Reading a helical surface through an antibody's substitutions

The target surface covered here is mostly helical, with one loop residue at its edge. Greasy patches of Leu, Val, Ala and Pro lie among charged Glu, Lys and Arg side chains, so a binder must offer both nonpolar contact and well-placed charge. The target is a Dabb family protein from Mycetocola, and the sequence shown may be one domain of it. The binder is an antibody Fv. Structures and outcomes alike are computed, and no experiment stands behind them.

Target sequence: MTVRHFVTWKLAAEDAATRAADAEGIRTNLEALVGVVPGLRALSVHANTLYPENNWDIILESELDDAEALAAYQVHPEHLKVVEYVKPRVTERASIDFAV

Starting design, the first reference: VH: EVKLHQSGAELVNPGASVKISCKAPGYTLGDDLREWVKQRPGHGLEWIGEIFPEYGVTNYNEKFKDKATFTADTSSNTAYMQLSSLTSDDSAVYYCAKDLLQYWGQGTTVTVSS VL: DIELTQSPSSMYASLGERVTITCKASQDVKYMFNWFQQKPGKSPKTLIYHADTLADGVPSRFSGSGSGQDYSLIISSLEFEDMGIYYCLQSFGTPSTFGGGTKLELK

In silico complex, binder last:
């Protein structure tokens, strides 16, 4: 069963230019995992464009082959490297995973 | 500011092994990525590999996969690199680093007697 | 492996001069790009990380720029303490790789 993996973050930076740069860096690094991590079918990252005072800042949408592929993705060295890049640029994280 | 502290210089015989330690301050949550780099005059810097202690995951530069072994002790915030079957080519300064090579230890000089 | 071609390999410059060091990657490294300085007998000191972010405690005369494959380190006005060897590095690909270095000497 295909698994959908969603993650949302709040950015740490306060100024608009740094926030935009951090969002772009997070997006390009996460999206580059497709074709590198086995079982990762698709991954895209989007910046929030509406209701900035109420909404979180960025969201990851991804699709994996199955639950086993999601587990392997979580600990894949290339994904862990991206996690190290993301950590100092965000303050909060939330996620939802479900099978389809 | 992150300060990584490495074990001291080593003078060793060919064929021996050496284990270098790299301790991070307790406030840095010692589960974080640790990386290792070799520096020799005339050969520049070479990334040896990394360990993610929280997950027990290691990732080696193919060039060093039969030379280096990484371990970690998360309770003491200390990562280790063991170099085996030492030759004169292994004489170098070895650095540990973290946060994608942003913070560097002071280096450990290994000298293999020829 | 991602190759980094750093230029120049050495240079002489005068106090107060603007210095530019460049580094070209063999592929896009997605801003995972640092500059560091190393003085003789000393460990690396990071100057710039994430292509353009100044590291804590580094003088504001240092700046970085670039994206994709092309990155630059700029010293706006050279000072005595800026002598040493400068390196670029990328941590996007595995293995992480380093430029060949730029030895900066005062004229």
């Amino acid at each position: 069963m295909t698994v959908r993996h969603f993650v949302t973050w709040k950015l740490a930076a306060e100024d608009a230019a740094t926030r935009a740069a951090d969002a772009e860096g997070i997006r390009t690094n996460l999206e580059a995992l497709v074709g590198v991590v086995p079982g990762l079918r698709a991954l895209s990252v989007h910046a929030n464009t509406l209701y900035p005072e109420n909404n979180w800042d960025i969201i990851l949408e991804s699709e994996l082959d199955d639950a086993e592929a999601l587990a392997a993705y979580q600990v894949h060295p290339e994904h862990l490297k991206v996690v190290e890049y993301v950590k100092p640029r965000v303050t909060e994280r939330a996620s939802i995973d479900f099978a389809v | 500011e992150v300060k990584l502290h490495q074990s001291g210089a080593e003078l060793v015989n060919p064929g021996a092994s050496v284990k270098i330690s790299c301790k991070a301050p307790g406030y840095t949550l010692g589960d974080d990525l640790r990386e290792w780099v070799k520096q020799r005059p005339g050969h520049g810097l070479e990334w040896i590999g990394e360990i993610f202690p929280e997950y027990g995951v290691t990732n080696y530069n193919e060039k060093f996969k039969d030379k280096a072994t990484f371990t970690a002790d998360t309770s003491s915030n200390t990562a280790y690199m063991q170099l085996s079957s030492l030759t004169s080519d292994d004489s170098a300064v070895y650095y540990c680093a973290k946060d994608l090579l942003q913070y560097w230890g002071q280096g450990t000089t290994v000298t293999v007697s020829s | 492996d991602i190759e980094l071609t750093q230029s120049p390999s050495s240079m002489y410059a005068s106090l107060g001069e603007r210095v530019t060091i460049t580094c070209k990657a063999s592929q896009d490294v997605k801003y995972m790009f640092n500059w560091f300085q190393q003085k003789p007998g000393k460990s690396p000191k990071t100057l710039i990380y994430h292509a353009d972010t100044l590291a804590d405690g580094v003088p504001s005369r240092f700046s970085g720029s670039g994206s994709g494959q092309d990155y630059s380190l700029i010293i706006s006005s050279l000072e005595f303490e800026d002598m040493g060897i400068y390196y670029c590095l990328q941590s996007f690909g595995t293995p992480s790789t380093f430029g060949g270095g730029t030895k900066l000497e005062l004229k």

Numbering runs sequentially along each chain. Binder residues carry the prefix H: or L:, and residues without a prefix belong to the target. At the start, H:Phe52, H:Tyr55 and H:Val57 in CDR-H2 pack on Leu80, while H:Asn59 rests on Pro77. H:Leu100 in CDR-H3 covers Lys81, Glu84 and Tyr85. H:Asp32 pairs with Lys87 but lies near the like-charged Glu84. On the light chain, L:His50 reaches Tyr85 and Arg89, L:Phe92 packs on Ala32, and L:Thr94 hydrogen-bonds to Glu78 and Lys81.

What happens when H:Tyr55→Phe, H:Leu100→Tyr, L:Tyr49→Glu and L:His50→Gln are made together? H:Tyr55 packs on Leu80, H:Leu100 on Lys81, Glu84 and Tyr85; L:Tyr49 only grazes Arg89, and L:His50 packs on Tyr85 and Arg89 and hydrogen-bonds to Arg89.
Prediction: affinity is much lower, and the starting design remains the reference. The variant has no trustworthy modelled placement, so its new contacts cannot be read. Gln is uncharged and lacks the His ring, which may weaken that corner, but four substitutions share the result.

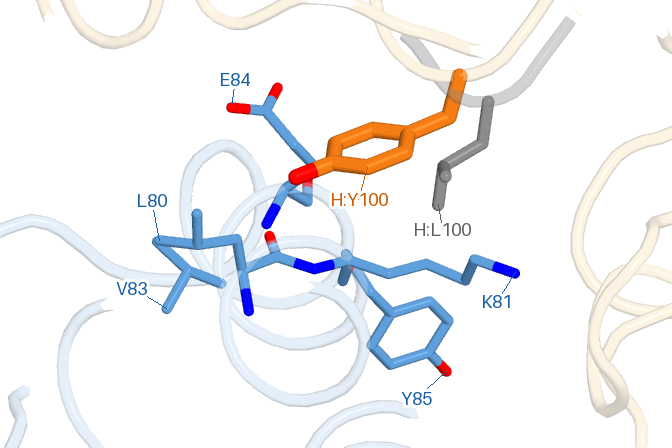
H:Leu100→Tyr laid onto the earlier design's pose, with the old side chain gray, the new one orange and target residues Leu80, Lys81, Val83, Glu84 and Tyr85 blue. The close-ups each come from a single predicted structure, whose polar contacts are dashed; the text goes by what most predictions agree on, which may be fewer bonds.

How does the reference respond to H:Leu33→Glu, H:Phe52→Gly, L:Tyr31→His and L:Met32→Leu? H:Leu33 in CDR-H1 packs on Glu84 and H:Phe52 on Leu80. In CDR-L1, L:Tyr31 lightly touches Glu24, Gly25, Thr28 and Tyr85, while L:Met32 packs on Asn29, Lys81 and Tyr85.
Prediction: strongly deleterious, so the reference is unchanged. The model cannot settle on a pose. A likely contributor is charge, since H:Glu33 would put a second negative group near Glu84.

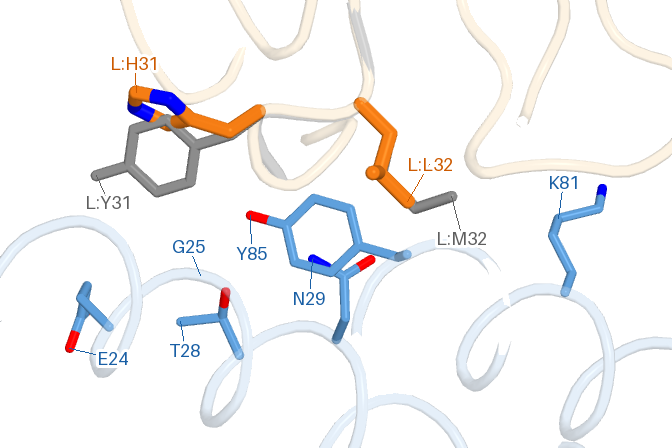
L:Met32→Leu and L:Tyr31→His laid onto the earlier design's pose, with target residues Glu24, Gly25, Thr28, Asn29, Lys81 and Tyr85.

Can the surface take more aromatic bulk, through H:Phe52→Trp, H:Asn59→Tyr, H:Leu100→Phe and L:Tyr31→Phe? The old residues pack on Leu80, on Pro77, and on Lys81, Glu84 and Tyr85 respectively, with L:Tyr31 again a light neighbor of Glu24, Gly25, Thr28 and Tyr85.
Prediction: binding is sharply diminished, and the reference stays. No dependable placement emerges. Three of the new side chains are larger than the old, so crowding is a plausible cause, though not one the model shows directly.

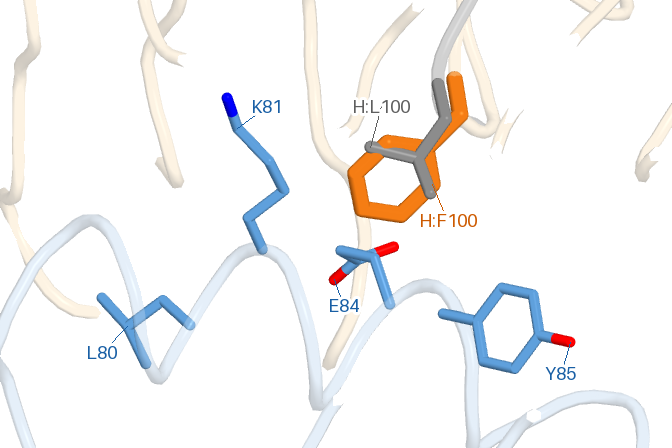
H:Leu100→Phe laid onto the earlier design's pose, with target residues Leu80, Lys81, Glu84 and Tyr85.

What of a smaller set, H:Phe52→Gln with L:Lys30→Arg? H:Phe52 packs on Leu80, and the backbone of L:Lys30 hydrogen-bonds to Asn29.
Prediction: affinity is far lower, and the reference holds. The pose is again unreliable. Gln is polar where Phe met a greasy Leu, which may hurt; Arg keeps the positive charge of Lys, and its own effect cannot be separated here.

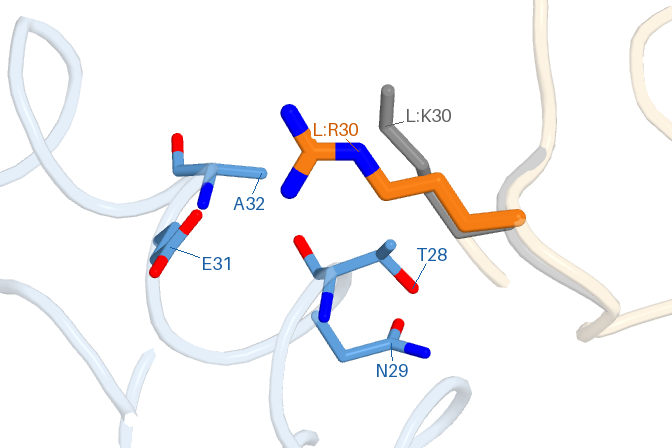
L:Lys30→Arg laid onto the earlier design's pose, with target residues Thr28, Asn29, Glu31 and Ala32.

Would H:Tyr55→Trp and H:Leu100→Phe suit the same helix? H:Tyr55 packs on Leu80, and H:Leu100 on Lys81, Glu84 and Tyr85.
Prediction: this pair is expected to be highly deleterious, so nothing is carried forward. The model finds no firm pose. Both replacements are nonpolar or aromatic, so loss of greasy character is not an obvious explanation; their added size may be.

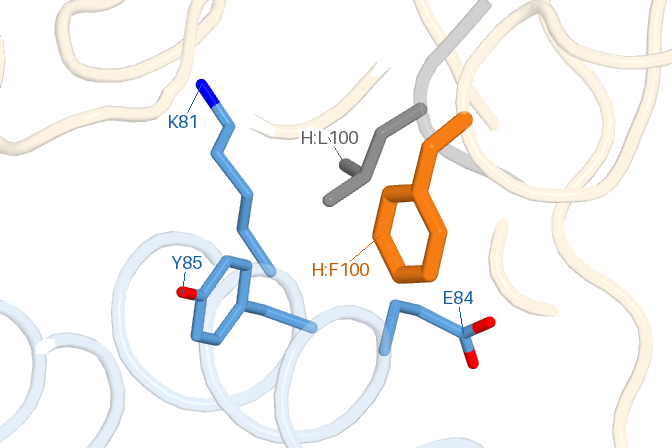
H:Leu100→Phe laid onto the earlier design's pose, with target residues Lys81, Glu84 and Tyr85.

In CDR-L3, what do L:Gly93→Arg and L:Thr94→Ser do? The backbone of L:Gly93 hydrogen-bonds to Lys81, and L:Thr94 hydrogen-bonds to Glu78 and Lys81.
Prediction: affinity is higher, and this variant becomes the reference. L:Arg93 now forms a salt bridge with Glu78, packs on it, and hydrogen-bonds to the backbone of Ala32. L:Ser94 bonds to Glu78 through both side chain and backbone. H:Glu50 gains a salt bridge with Lys81, while the backbone bond from L:Ser91 to Lys81 is lost. Opposite charges meeting probably help, though the two substitutions came together.

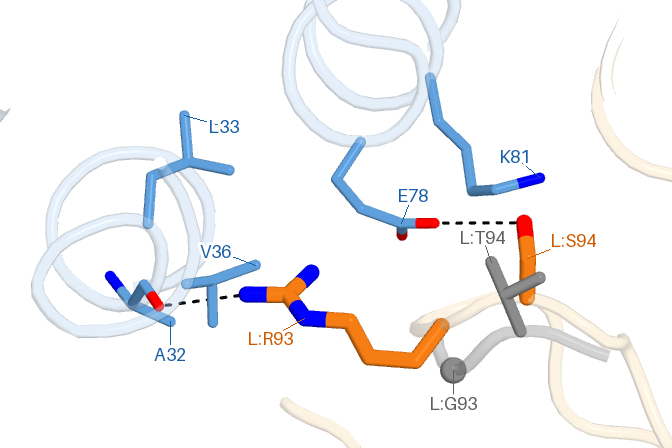
L:Gly93→Arg and L:Thr94→Ser, with target residues Ala32, Leu33, Val36, Glu78 and Lys81.

What if those polar groups are trimmed, with H:Glu50→Phe, H:Phe52→Thr, L:Arg93→Ala and L:Ser94→Ala? H:Glu50 pairs with Lys81, H:Phe52 packs on Pro77, Leu80 and Lys81, and L:Arg93 and L:Ser94 make the Glu78 contacts just described.
Prediction: a large loss of affinity, leaving the reference in place. The pose shifts. H:Phe50 packs on Pro77 and Lys81 and H:Thr52 still meets Leu80, but both Ala residues only brush Lys81. Losing the salt bridges to Lys81 and Glu78 is a likely part of the cost.

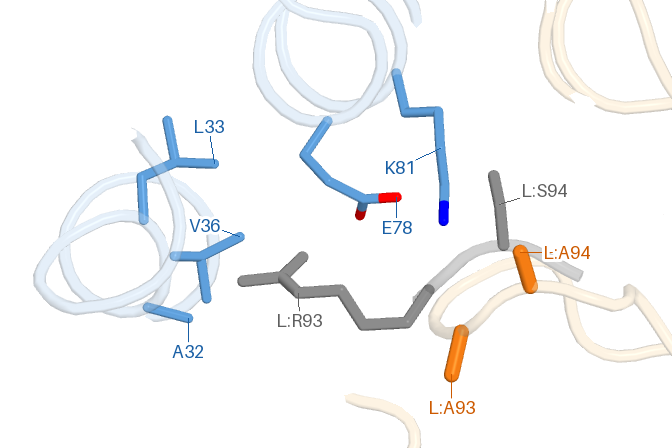
L:Arg93→Ala and L:Ser94→Ala, with target residues Ala32, Leu33, Val36, Glu78 and Lys81.

How does a reversed charge fare, in H:Glu50→Arg with L:Ser91→Ala? H:Glu50 forms the salt bridge with Lys81, and L:Ser91 lies only loosely against the same Lys.
Prediction: strongly deleterious; the reference is kept. No pose can be trusted. Arg would set positive against positive at Lys81, a probable cause, with the L:Ser91 change unseparated.

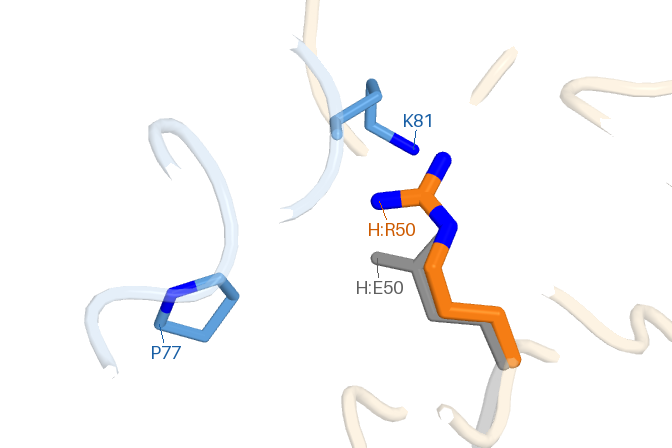
H:Glu50→Arg laid onto the earlier design's pose, with target residues Pro77 and Lys81.

Do H:Val57→Met and L:Arg93→His improve matters? H:Val57 packs on Leu80; L:Arg93 pairs with Glu78 and bonds to the backbone of Ala32.
Prediction: binding is greatly diminished, so the reference does not move. The modelled placement is uncertain. His is shorter than Arg and less reliably charged, which may weaken the tie to Glu78.

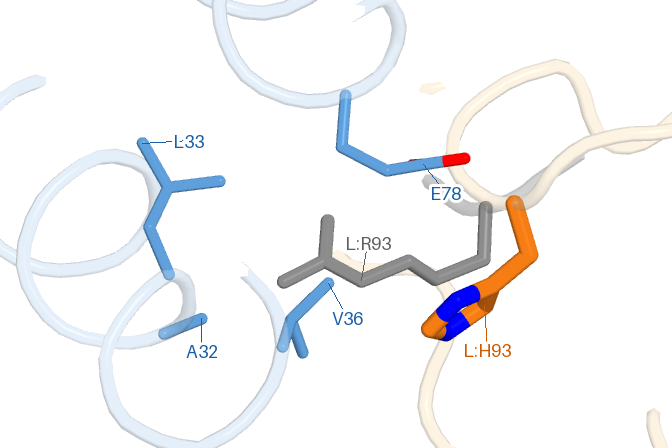
L:Arg93→His, with target residues Ala32, Leu33, Val36 and Glu78.

What follows from H:Asp32→Asn, H:Tyr55→Phe, L:Lys30→Arg and L:Thr53→Asn? H:Asp32 and L:Thr53 have no steady target contact in the current reference. H:Tyr55 packs on Leu80, and L:Lys30 offers its backbone to Asn29.
Prediction: beneficial, and all four substitutions enter the new reference. H:Phe55 packs on Val75 as well as Leu80. L:Arg30 keeps the backbone bond, packs on Thr28 and Asn29, and hydrogen-bonds to Thr28. L:Asn53 comes near Arg89, H:Val57 reaches Pro77, and L:Tyr31 packs on Gly25 and Thr28. The wider contact may explain the gain, but no single change can claim it.

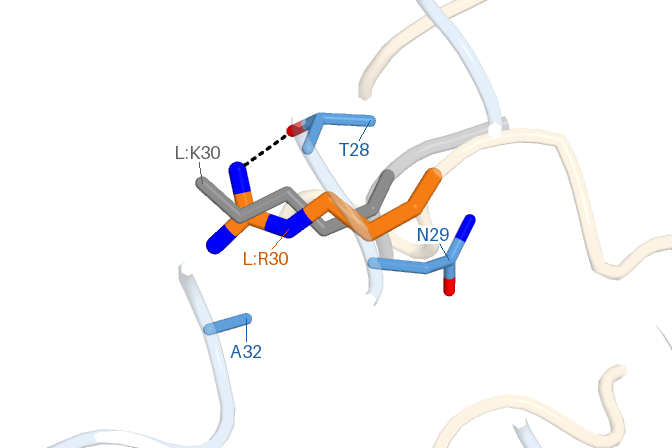
L:Lys30→Arg, with target residues Thr28, Asn29 and Ala32.

Next, how do H:Asn59→Arg, H:Asp99→Ile, L:Arg30→Lys and L:Ser91→Asn fare? H:Asn59 packs on Pro77, H:Asp99 sits near like-charged Glu84, L:Arg30 holds Thr28 and Asn29, and L:Ser91 skims Lys81.
Prediction: affinity is much lower, and the reference survives. The pose is not dependable. Removing the negative charge near Glu84 does not rescue this combination; the contacts do not say which change does the harm.

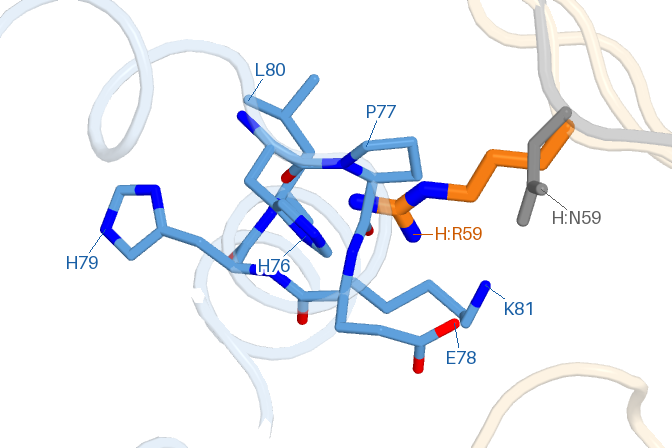
H:Asn59→Arg laid onto the earlier design's pose, with target residues His76, Pro77, Glu78, His79, Leu80 and Lys81.

What do L:His50→Val and L:Phe92→Lys do to the light-chain side? L:His50 packs on Tyr85 and Arg89 and hydrogen-bonds to Arg89, while L:Phe92 packs on Ala32.
Prediction: a severe drop in binding, with no change of reference. The model gives no secure placement. Val cannot make a side-chain hydrogen bond, and Lys brings charge to a nonpolar contact, so either could contribute.

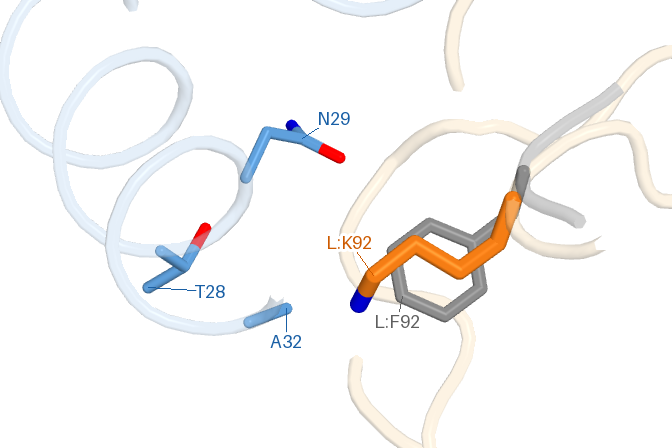
L:Phe92→Lys, with target residues Thr28, Asn29 and Ala32.

Are H:Asp31→Asn and H:Phe52→Leu tolerated? The backbone of H:Asp31 hydrogen-bonds to Lys87, and H:Phe52 packs on Pro77 and Leu80.
Prediction: highly deleterious, so both are set aside. Confidence in the pose is lost. Leu is greasy but smaller than Phe and has no ring, while Asn lacks Asp's negative charge near Lys87; both may matter.

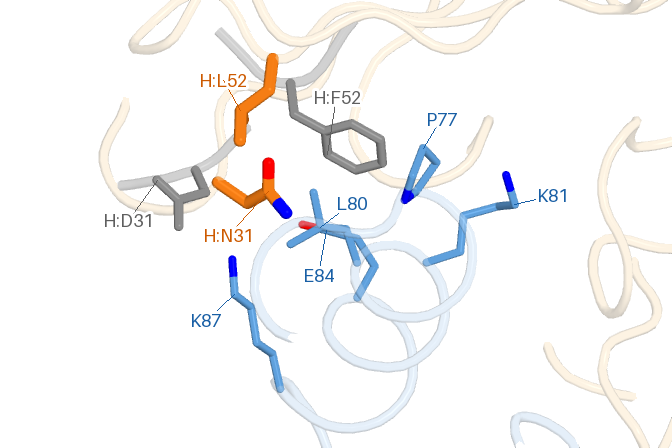
H:Asp31→Asn and H:Phe52→Leu laid onto the earlier design's pose, with target residues Pro77, Leu80, Lys81, Glu84 and Lys87.

Can smaller side chains serve in L:Arg30→Gly, L:Asn53→Thr, L:Arg93→Thr and L:Ser94→Thr? L:Arg30 holds Thr28 and Asn29, L:Asn53 grazes Arg89, L:Arg93 pairs with Glu78 and bonds to the backbone of Ala32, and L:Ser94 bonds to Glu78 and Lys81.
Prediction: affinity falls far, and the reference remains. L:Gly30 and L:Thr93 make only glancing contact, and L:Thr53 makes none that is steady. L:Thr94 still bonds to Glu78. L:Tyr31 and L:Phe92 gain some packing, evidently not enough. Loss of two Arg side chains is the likeliest cost.

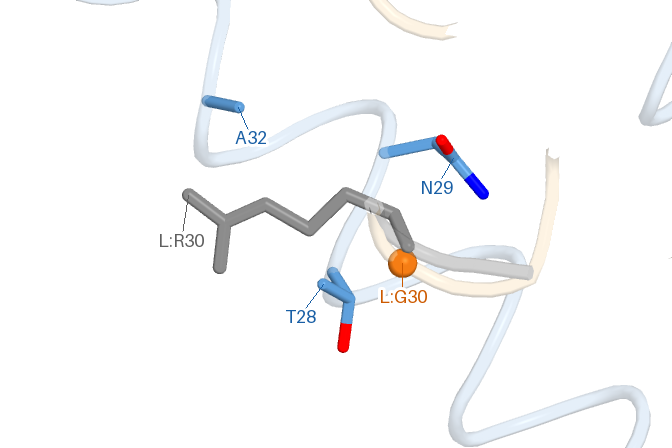
L:Arg30→Gly, with target residues Thr28, Asn29 and Ala32.

Does anything change with H:Leu101→Phe and H:Gln102→Lys, at the end of CDR-H3? Neither old residue has a steady target contact.
Prediction: binding is boosted, and this variant is the new reference. The new residues make no steady target contact either, so the contacts leave the gain unexplained.

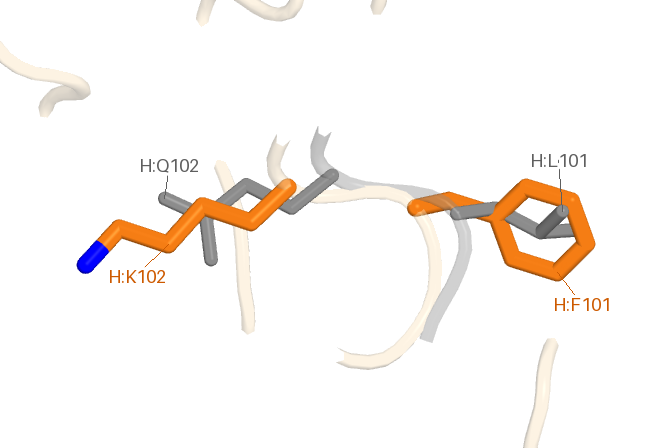
H:Leu101→Phe and H:Gln102→Lys, where no target residue is close enough to be drawn.

What about H:Leu100→Phe with L:Asn53→Tyr? H:Leu100 packs on Lys81 and Glu84, and L:Asn53 now hydrogen-bonds to Arg89.
Prediction: strongly deleterious, and the reference stands. H:Phe100 keeps both partners, and L:Tyr53 keeps its bond and adds packing on Arg89. Yet H:Leu33 loses Glu84 and H:Glu50 loses its packing on Lys81. Those losses may reflect the bulkier side chains, but they hardly account for so large a fall.

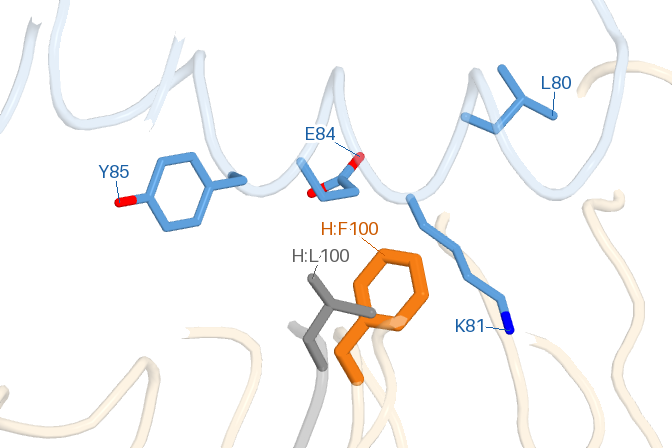
H:Leu100→Phe, with target residues Leu80, Lys81, Glu84 and Tyr85.

How are H:Phe55→Asn and L:Ser94→Val received? H:Phe55 packs on Val75 and Leu80; L:Ser94 hydrogen-bonds to Glu78 and Lys81.
Prediction: affinity is far lower, and the reference is retained. H:Asn55 only skirts Leu80, L:Val94 makes slight contact with Glu78 and Lys81, and L:Arg93 loses packing on Val36 and Glu78. The polarity is swapped the wrong way at both sites, a reasonable explanation for the pair.

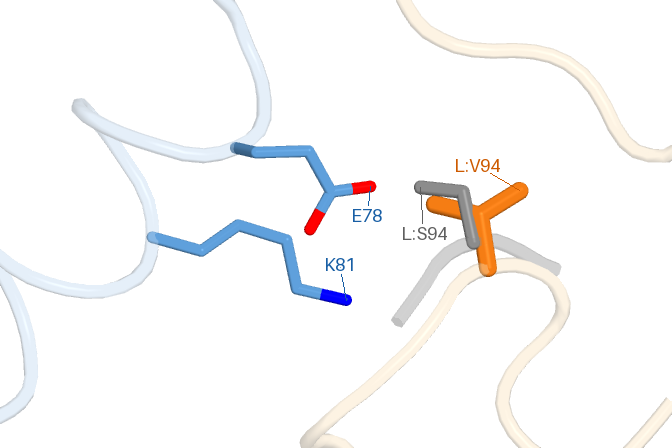
L:Ser94→Val, with target residues Glu78 and Lys81.

And H:Asp31→Tyr with H:Leu100→Phe? H:Asp31 forms a salt bridge with Lys87, despite nearby Glu84, and H:Leu100 packs on Lys81 and Glu84.
Prediction: a large loss, leaving the reference as it was. The pose cannot be relied on. Tyr has no negative charge to offer Lys87, which probably contributes.

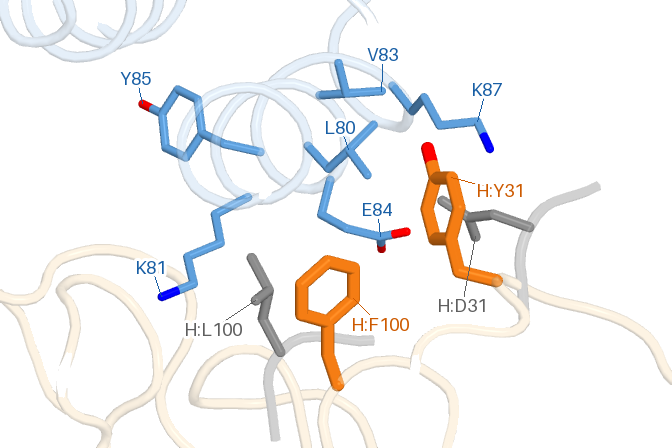
H:Asp31→Tyr and H:Leu100→Phe, with target residues Leu80, Lys81, Val83, Glu84, Tyr85 and Lys87.

The overall best is therefore the reference set by H:Leu101→Phe and H:Gln102→Lys, which also carries the earlier gains in CDR-H1, CDR-H2 and the light chain. Its predicted affinity is far higher than the starting design's.

Final design: VH: EVKLHQSGAELVNPGASVKISCKAPGYTLGDNLREWVKQRPGHGLEWIGEIFPEFGVTNYNEKFKDKATFTADTSSNTAYMQLSSLTSDDSAVYYCAKDLFKYWGQGTTVTVSS VL: DIELTQSPSSMYASLGERVTITCKASQDVRYMFNWFQQKPGKSPKTLIYHADNLADGVPSRFSGSGSGQDYSLIISSLEFEDMGIYYCLQSFRSPSTFGGGTKLELK

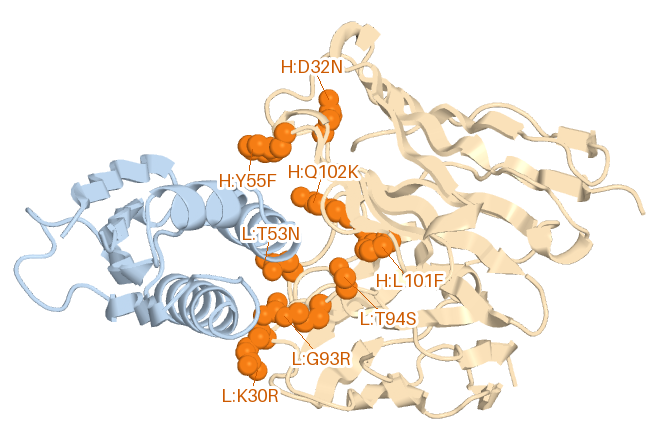
The whole final complex, with the target pale blue, the binder pale orange and the side chains that differ from the start as orange spheres.

What the predictions favor is a greasy center framed by matched charge. In CDR-H2, position H:52 wants Phe: Gly, Gln, Thr, Leu and Trp all appear in losing variants. H:55 favors an aromatic of Phe's size against Val75 and Leu80, though Phe also appears in one losing set. H:Leu100 is best left alone, since Phe and Tyr never appear in a winning variant. Around this center, acids suit Lys81 and Lys87, at H:50 and H:31, while L:Arg93 suits Glu78 and a small hydroxyl side chain at L:94 suits Glu78 and Lys81. L:Arg30 looks useful beside Thr28 and Asn29, but it too has been on both sides. L:His50 and L:Phe92 are worth keeping at Arg89 and Ala32. Avoid like charge against Lys81 or Glu84, polar groups over Leu80, and extra bulk at settled contacts. Because every variant combines substitutions, these are leanings, not isolated effects, and the gain at H:101 and H:102 is a reminder that contacts do not explain everything.